Mutational analysis of a nanobody designed against Gp42

The target is Gp42 from Mycobacterium avium.

Target sequence: MCRPTLCWNADNVAMLMEFRDIRNRAALAKAINWPRTTVYRSFNEDWSGRVRMEVLVAMSVTFDVPIGWLVLDPQER

Starting nanobody, numbered sequentially along the chain: EVQLQESGGGLVQAGGSLRLSCAASGRIFGVVYMGWFRQAPGKEREFVAEIRWRDGSTYYADSVKGRFTISRDNAKNTVYLQMNSLKPEDTAVYYCAALDLFSEDGSYWGQGTQVTVSS

Predicted structure:
């Protein structure tokens, strides 16, 4: 079964990372308490990539932002 | 849209203090974080301090911890940066910034205010 892949809103994520003083994916992994390998599979270096649900939830909880703000809306982009 | 206006910058001797203000106006209901960044000539812009709008919790860059205090006045939609024990390396243009859920660009930035610390 094929279905659309949910992708990160790279611009919004990059802005959030700047505000939280998070310089790279390794630092993000520490901040959200997930293994580097999990984060690297979800994020490219430019904060684009395919959303993994565990990473999405952790980012929303850790950074107090809605999950919808972190992702590209498939109907709009 | 949100408009940010910084004030309070200036020239001060090392060891002195300054208080920066950032007044926010317009549609602020989507703001999640407000904070301060700074940029010295020839250097990248760096994070200084932030306050989370929902609960007022604060976070500081290591270089300013214990010397700078961020606070807010919700009635005036204003964020303050109290800068104590200033050092020449604190010399920079200080920018107020807000992370906003409804901005097309994700954030709003002030024009900047110059802080110069003489030895």
């Amino acid at each position: 079964m094929c279905r659309p892949t949910l992708c990160w809103n790279a611009d919004n994520v990059a802005m959030l990372m700047e505000f939280r003083d998070i310089r790279n994916r390794a630092a993000l992994a520490k901040a959200i308490n997930w293994p580097r390998t999990t984060v690297y599979r979800s994020f490219n270096e430019d904060w684009s990539g395919r959303v993994r649900m565990e990473v999405l939830v952790a980012m929303s909880v850790t950074f107090d932002v809605p999950i919808g703000w972190l992702v590209l809306d498939p109907q709009e982009r | 849209e949100v408009q940010l206006q910084e004030s309070g910058g200036g020239l001060v001797q090392a060891g002195g203090s300054l208080r920066l203000s950032c007044a926010a106006s317009g549609r602020i209901f989507g703001v999640v974080y407000m904070g301060w960044f700074r940029q010295a000539p020839g250097k990248e812009r760096e994070f200084v301090a932030e306050i989370r709008w929902r609960d007022g919790s604060t976070y500081y860059a290591d270089s300013v911890k214990g010397r700078f205090t961020i606070s807010r006045d919700n009635a005036k939609n204003t964020v303050y940066l109290q800068m104590n024990s200033l050092k020449p390396e604190d010399t920079a243009v200080y920018y107020c910034a807000a992370l906003d859920l409804f901005s097309e660009d994700g954030s709003y930035w002030g024009q900047g205010t110059q802080v110069t610390v003489s030895s």

Every structure and outcome described here is a computational prediction, not a measurement.

Trial 1 introduces R52F and L99Q into the starting nanobody, and predicted binding is greatly reduced. In the starting design, Arg52 of CDR2 only grazes target Thr62 and Asp64, whereas Leu99 of CDR3 lies against a hydrophobic patch formed by target Met15, Leu16, Phe19 and Trp69. The variant cannot be placed reliably on the target. A polar amide in that patch is a plausible cause, although the two mutations are not separated. The starting design remains the template, meaning the best design so far and the basis for the next trial.

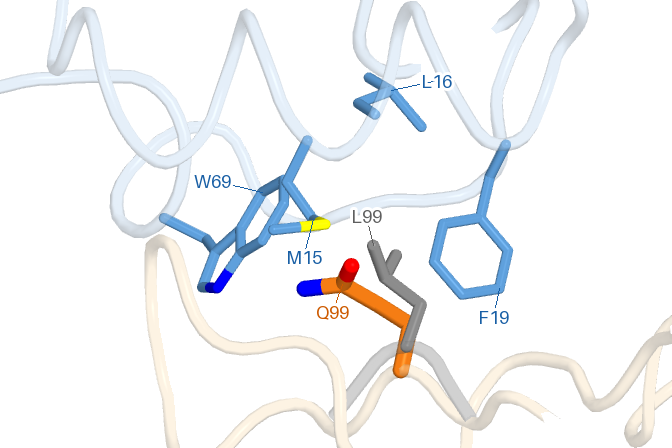
L99Q overlaid on the earlier pose near target Met15, Leu16, Phe19 and Trp69, with the old side chain in gray, the new one in orange and target residues in blue. The close-ups each come from a single predicted structure, whose polar contacts are dashed; the text goes by what most predictions agree on, which may be fewer bonds.

Trial 2 combines R54K with L99R, and the modelled interface deteriorates sharply. Arg54 in CDR2 of the template forms a salt bridge with target Asp64. Lysine preserves that positive charge, but arginine at position 99 brings a charge to the hydrophobic patch, where shedding its water would be costly. L99R is therefore the likelier culprit, though no dependable pose emerges to confirm this.

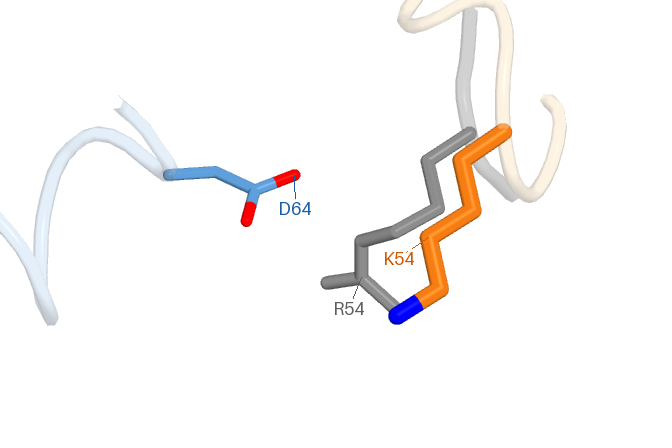
R54K overlaid on the earlier pose beside target Asp64.

In trial 3, R52Q and R54I together are predicted to impair binding. The pair removes two positive charges from the CDR2 surface facing target Asp64, and isoleucine cannot reproduce the salt bridge of Arg54. Lost charge complementarity may explain the result, but the variant's position on the target is uncertain. The template is retained.

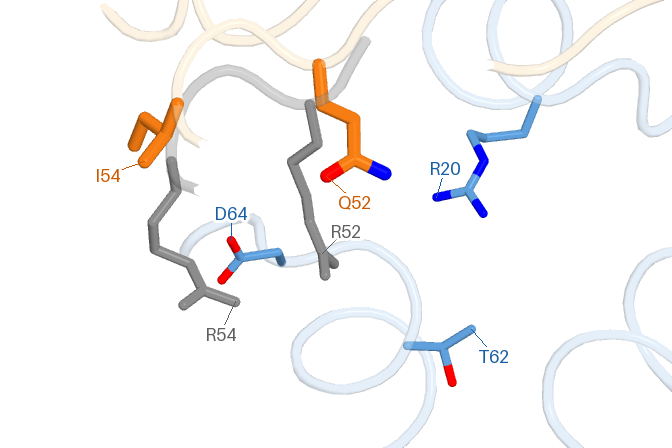
R52Q and R54I with target Arg20, Thr62 and Asp64.

Trial 4 makes the single CDR3 mutation L101V, and predicted binding is improved. Leucine contacts target Pro66 and Trp69, and valine keeps both while adding Val65. Elsewhere, nanobody Val32 now meets target Asp64, and nanobody Tyr33 rests against target Phe63. The shorter hydrophobic side chain appears to let CDR3 and CDR1 settle closer to this stretch of the target. The variant becomes the template.

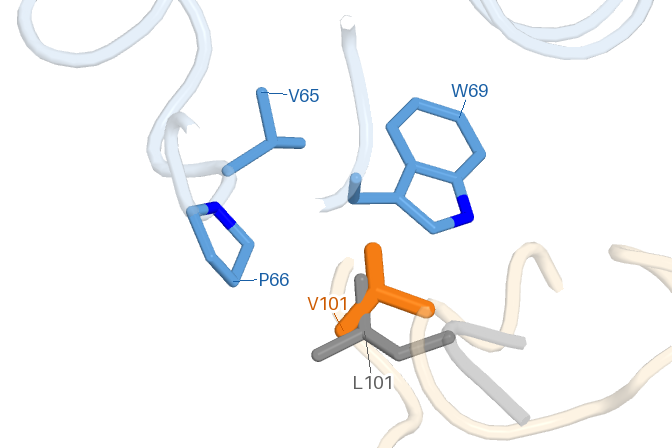
L101V with target Val65, Pro66 and Trp69.

Trial 5 pairs V32P with S107Y, which is predicted to impair binding severely. In the template, Val32 of CDR1 touches target Asp64, and the small Ser107 of CDR3 sits against target Met15 and Phe19. Proline could distort CDR1, and tyrosine could be too large for the space beside the target helix. The variant has no well-defined binding mode, so either or both may be responsible.

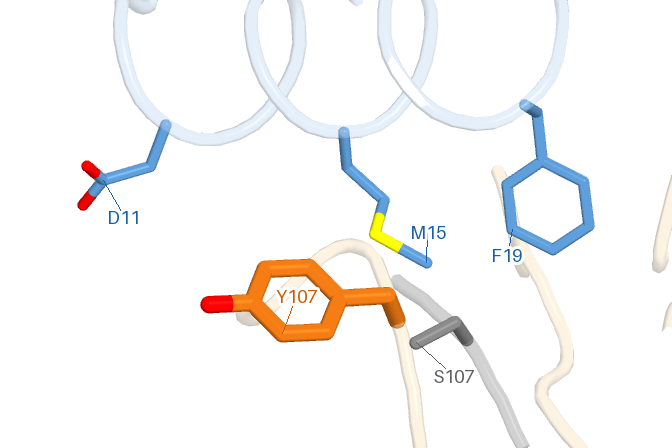
S107Y with target Asp11, Met15 and Phe19.

With R54Y and D100Y in trial 6, predicted binding is strongly reduced. Tyrosine at position 54 gives up the charge that pairs with target Asp64. Asp100 in CDR3 makes only marginal contact with target Trp69, so its replacement removes little direct interaction but might alter the shape of the loop. No reliable complex is obtained, and the individual effects remain unresolved.

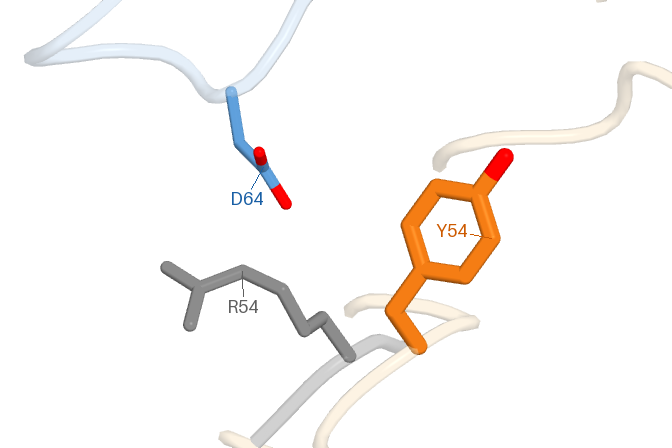
R54Y with target Asp64.

Trial 7 tests S107W alone, and the modelled interface deteriorates markedly. Serine fits against target Met15 and Phe19, whereas the tryptophan variant finds no convincing placement. Although an aromatic ring is chemically suited to these hydrophobic neighbours, there is probably too little room for one this large. The same crowding could account for the result with tyrosine in trial 5.

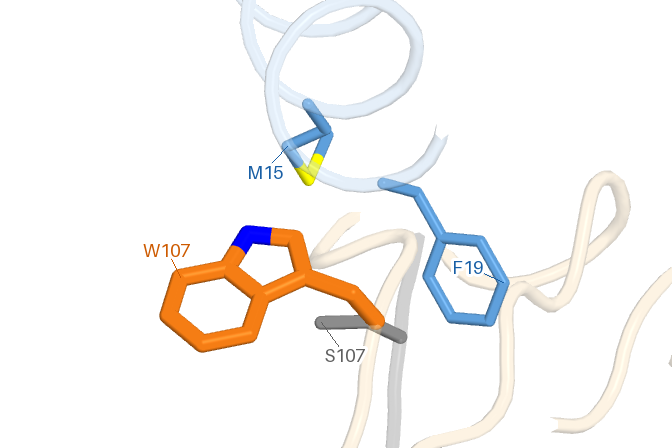
S107W with target Met15 and Phe19.

Trial 8 introduces Y33S and R54Y, and predicted binding is again greatly reduced. Tyr33 in CDR1 of the template lies against target Arg20 and Phe63 and forms a hydrogen bond to the Phe63 backbone. Serine has a hydroxyl but lacks the ring and reach of tyrosine. Since the salt bridge from Arg54 to target Asp64 is removed as well, the absence of a trustworthy pose cannot be assigned to one mutation.

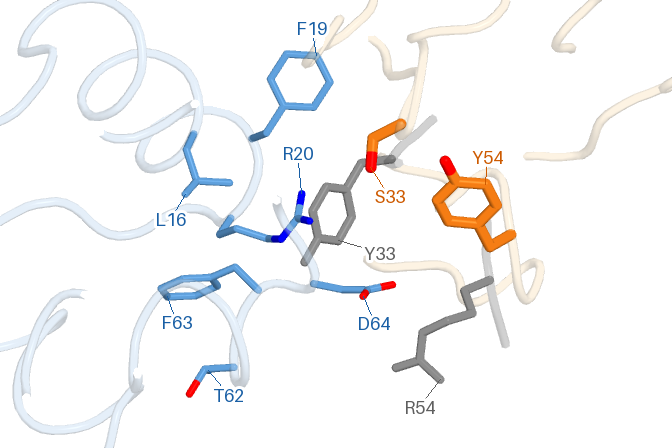
Y33S and R54Y with target Leu16, Phe19, Arg20, Thr62, Phe63 and Asp64.

In trial 9, the CDR2 mutation E50W is predicted to impair binding. Glu50 forms a salt bridge with target Arg20, which tryptophan exchanges for packing against Phe19 and Arg20. Nanobody Tyr33 gains contact with target Phe19, while nanobody Ser107 loses it. This rearrangement suggests that the bulky ring disturbs the fit around Phe19, although the lost charge pair could also matter. The template still carries L101V alone.

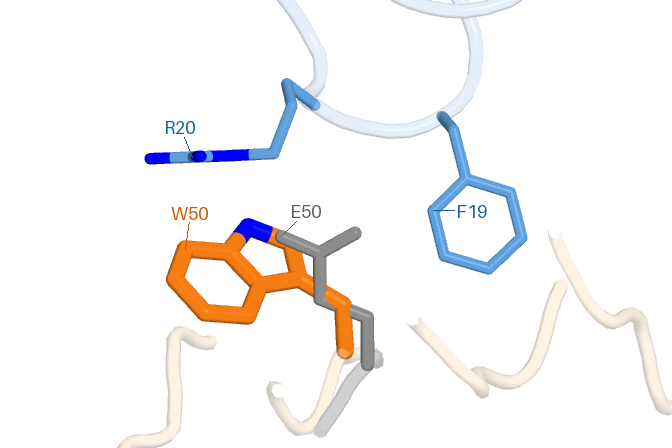
E50W with target Phe19 and Arg20.

Trial 10 reverses a charge with R52E, and predicted binding is essentially unchanged. In the current template Arg52 touches target Asp64, and glutamate keeps this contact despite bringing like charges together. Nanobody Tyr59 gains contact with target Arg20, and nanobody Tyr33 loses its packing against target Phe63. Position 52 thus seems not to need a positive charge, which points to R54I as the more probable liability in trial 3. The mutation is not carried forward.

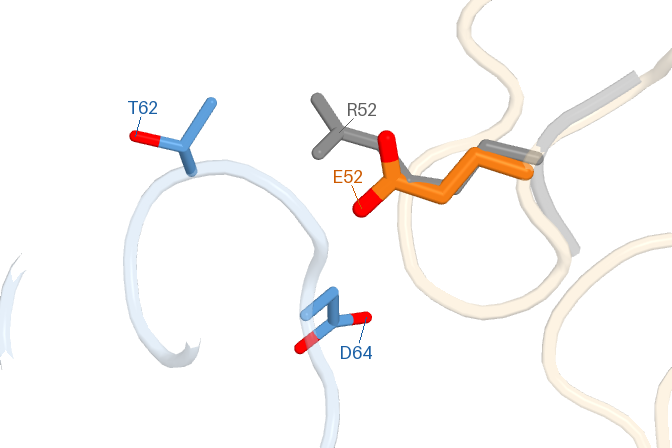
R52E with target Thr62 and Asp64.

Trial 11 combines E50V and Y59F in CDR2, and the modelled interface improves substantially. Valine gives up the salt bridge with target Arg20 and makes only light contact with Phe19. Residue 59 shifts from target Asp21 to Arg20, nanobody Tyr33 reaches target Leu16, and nanobody Arg52 comes close to the like-charged Arg20. These contacts do not readily explain so large a gain. One possibility is that a compact nonpolar residue at position 50 avoids both the cost of burying glutamate and the bulk of tryptophan. Both mutations enter the template.

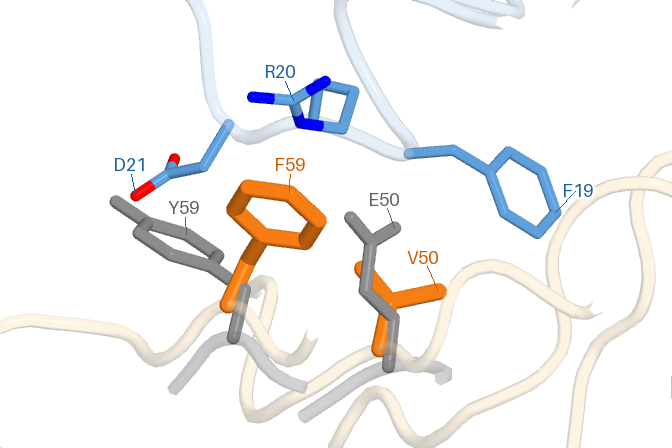
E50V and Y59F with target Phe19, Arg20 and Asp21.

Trial 12 restores tyrosine with F59Y, and the modelled interface is about as good as before. Both rings lie against target Arg20, so the hydroxyl appears to matter little. Because this variant differs from the trial 4 design only by E50V, it identifies that mutation as the main source of the gain in trial 11. The template keeps Phe59.

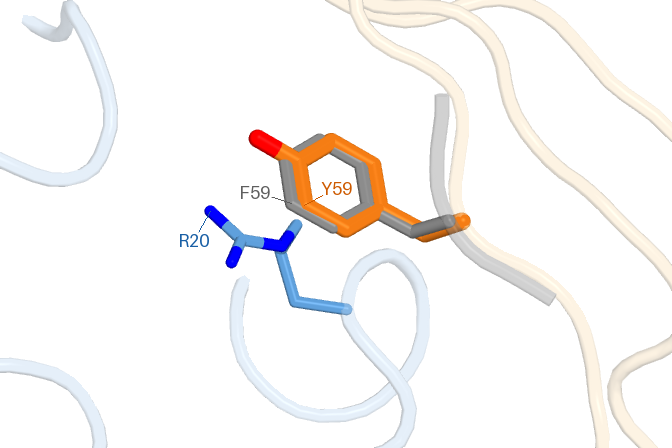
F59Y with target Arg20.

Trial 13 makes the mutation Y33G, which is predicted to impair binding severely. Tyr33 in the template contacts target Leu16, Arg20 and Phe63, with hydrogen bonds to Arg20 and the Phe63 backbone. Glycine offers no side chain for any of this, and the variant cannot be docked with confidence. As a single mutation, it indicates that Tyr33 is an anchor, presumably because it spans two helical segments of the target.

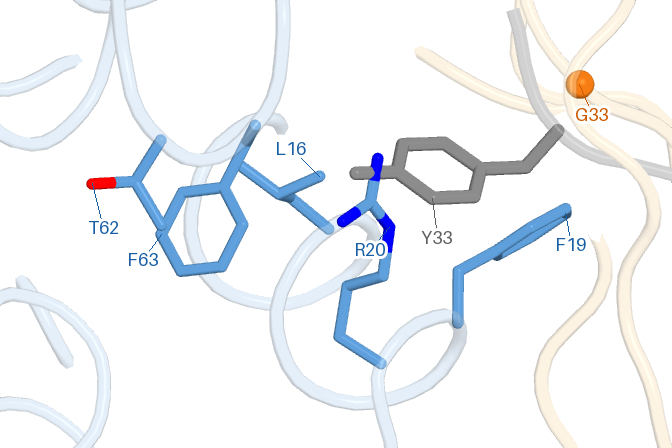
Y33G with target Leu16, Phe19, Arg20, Thr62 and Phe63.

In trial 14, V50I, R52S and G106V are introduced together, and predicted binding is greatly reduced. Template residues Val50 and Gly106 just reach target Phe19 and Met15, respectively. Arg52 now forms a hydrogen bond to the backbone of target Thr62 and touches Asp64. Serine is probably too short for that bond, isoleucine may crowd position 50, and a β-branched valine may restrict the CDR3 backbone. Without a credible pose, these explanations cannot be distinguished.

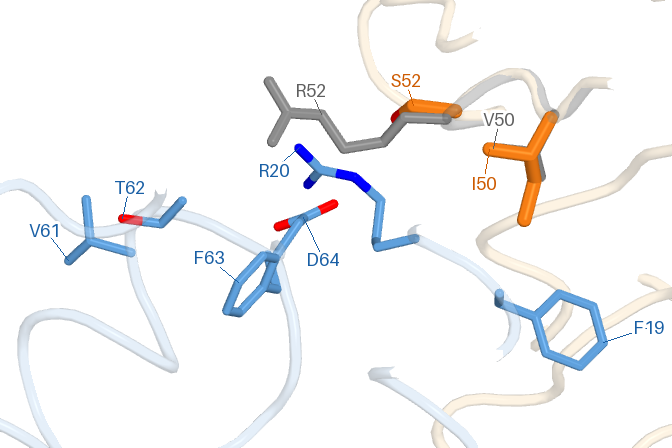
V50I and R52S overlaid on the earlier pose near target Phe19, Arg20, Thr62 and Asp64.

Trial 15 applies R52G, G106L and S107H, and the modelled interface deteriorates. Leu106 contacts target Asn12, Met15 and Trp69, His107 adds Met15 to the Phe19 contact made by serine, and nanobody Val50 sits more firmly against Phe19. However, Gly52 makes no consistent contact, and nanobody Tyr33 and Trp109 lose their packing against target Phe63 and Phe19, respectively. The new CDR3 contacts seem to come at the expense of established ones, although no single mutation can be blamed.

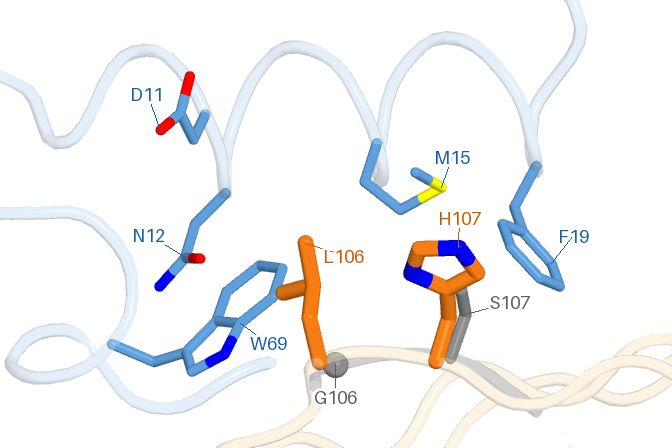
G106L and S107H with target Asp11, Asn12, Met15, Phe19 and Trp69.

Trial 16 alters CDR3 with A98V, L99V and V101Y, and predicted binding is sharply reduced. Ala98 is only in slight contact with target Phe19, while Leu99 covers the hydrophobic patch and Val101 fits against target Val65, Pro66 and Trp69. Valine at position 99 may be too short, and tyrosine adds bulk at position 101, where a smaller residue helped earlier. These remain conjectures, as the variant has no reliable pose. The trial 11 design stays the template.

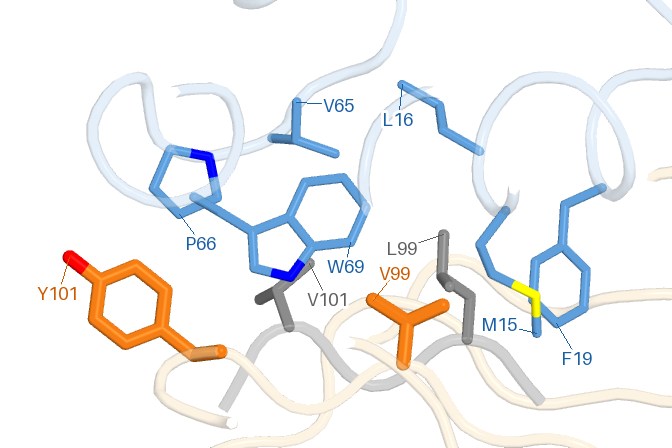
L99V and V101Y with target Met15, Leu16, Phe19, Val65, Pro66 and Trp69.

Trial 17 combines V32R, F59Y and V101P, and predicted binding is improved. Where valine merely touched target Asp64, Arg32 adds a salt bridge and a hydrogen bond to its backbone. Pro101 retains the contacts with target Val65, Pro66 and Trp69, and its own backbone accepts a hydrogen bond from Trp69. Tyr59 stays against target Arg20. Nanobody Phe102 gains contact with target Pro66, while Tyr33 and Leu99 lose target Leu16. Since F59Y made little difference alone, the gain probably comes from V32R, V101P or both. All three mutations are kept.

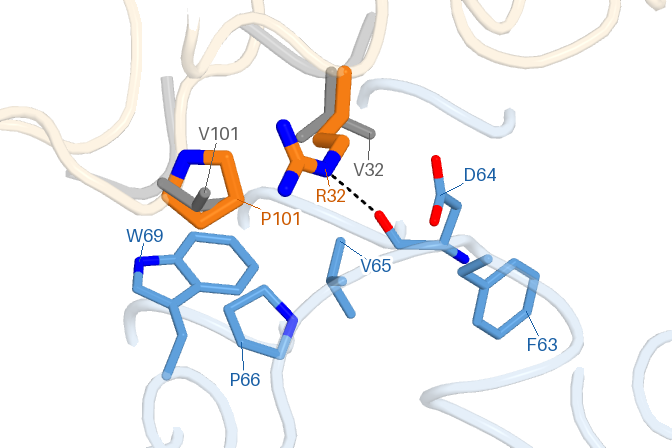
V32R and V101P with target Phe63, Asp64, Val65, Pro66 and Trp69.

The trial 17 design is the best overall. It differs from the starting nanobody by V32R, E50V and L101P, its interface is modelled with confidence, and its predicted binding is greatly improved over the start.

Final nanobody: EVQLQESGGGLVQAGGSLRLSCAASGRIFGVRYMGWFRQAPGKEREFVAVIRWRDGSTYYADSVKGRFTISRDNAKNTVYLQMNSLKPEDTAVYYCAALDPFSEDGSYWGQGTQVTVSS

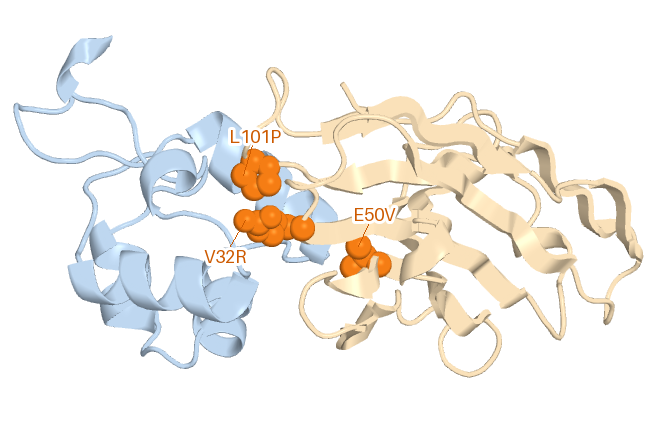
The whole final complex, with the target in pale blue, the nanobody in pale orange and the side chains that differ from the start as orange spheres.

The predictions favor a binder that covers the hydrophobic surface of target Met15, Phe19 and Trp69 with closely fitting side chains. Leu99 contacts all three, and nanobody Phe37, Phe47, Val50, Ala97, Ser107 and Trp109 surround Phe19. Position 50 does best with a small nonpolar residue, even at the cost of a salt bridge, and position 101 with a compact valine or proline against target Val65, Pro66 and Trp69. Tyr33 supplies the ring and hydroxyl that link target Arg20 and Phe63, while either phenylalanine or tyrosine serves at position 59.

Around this core, the favored design sets positive charges against acidic target residues, with Arg32 and Arg54 at Asp64 and framework Arg45 at Glu18. The predictions argue against removing the Tyr33 side chain and against large aromatic residues at positions 50 and 107. Replacing Leu99 or Arg54 also appears unfavorable, although both were only ever changed alongside other mutations.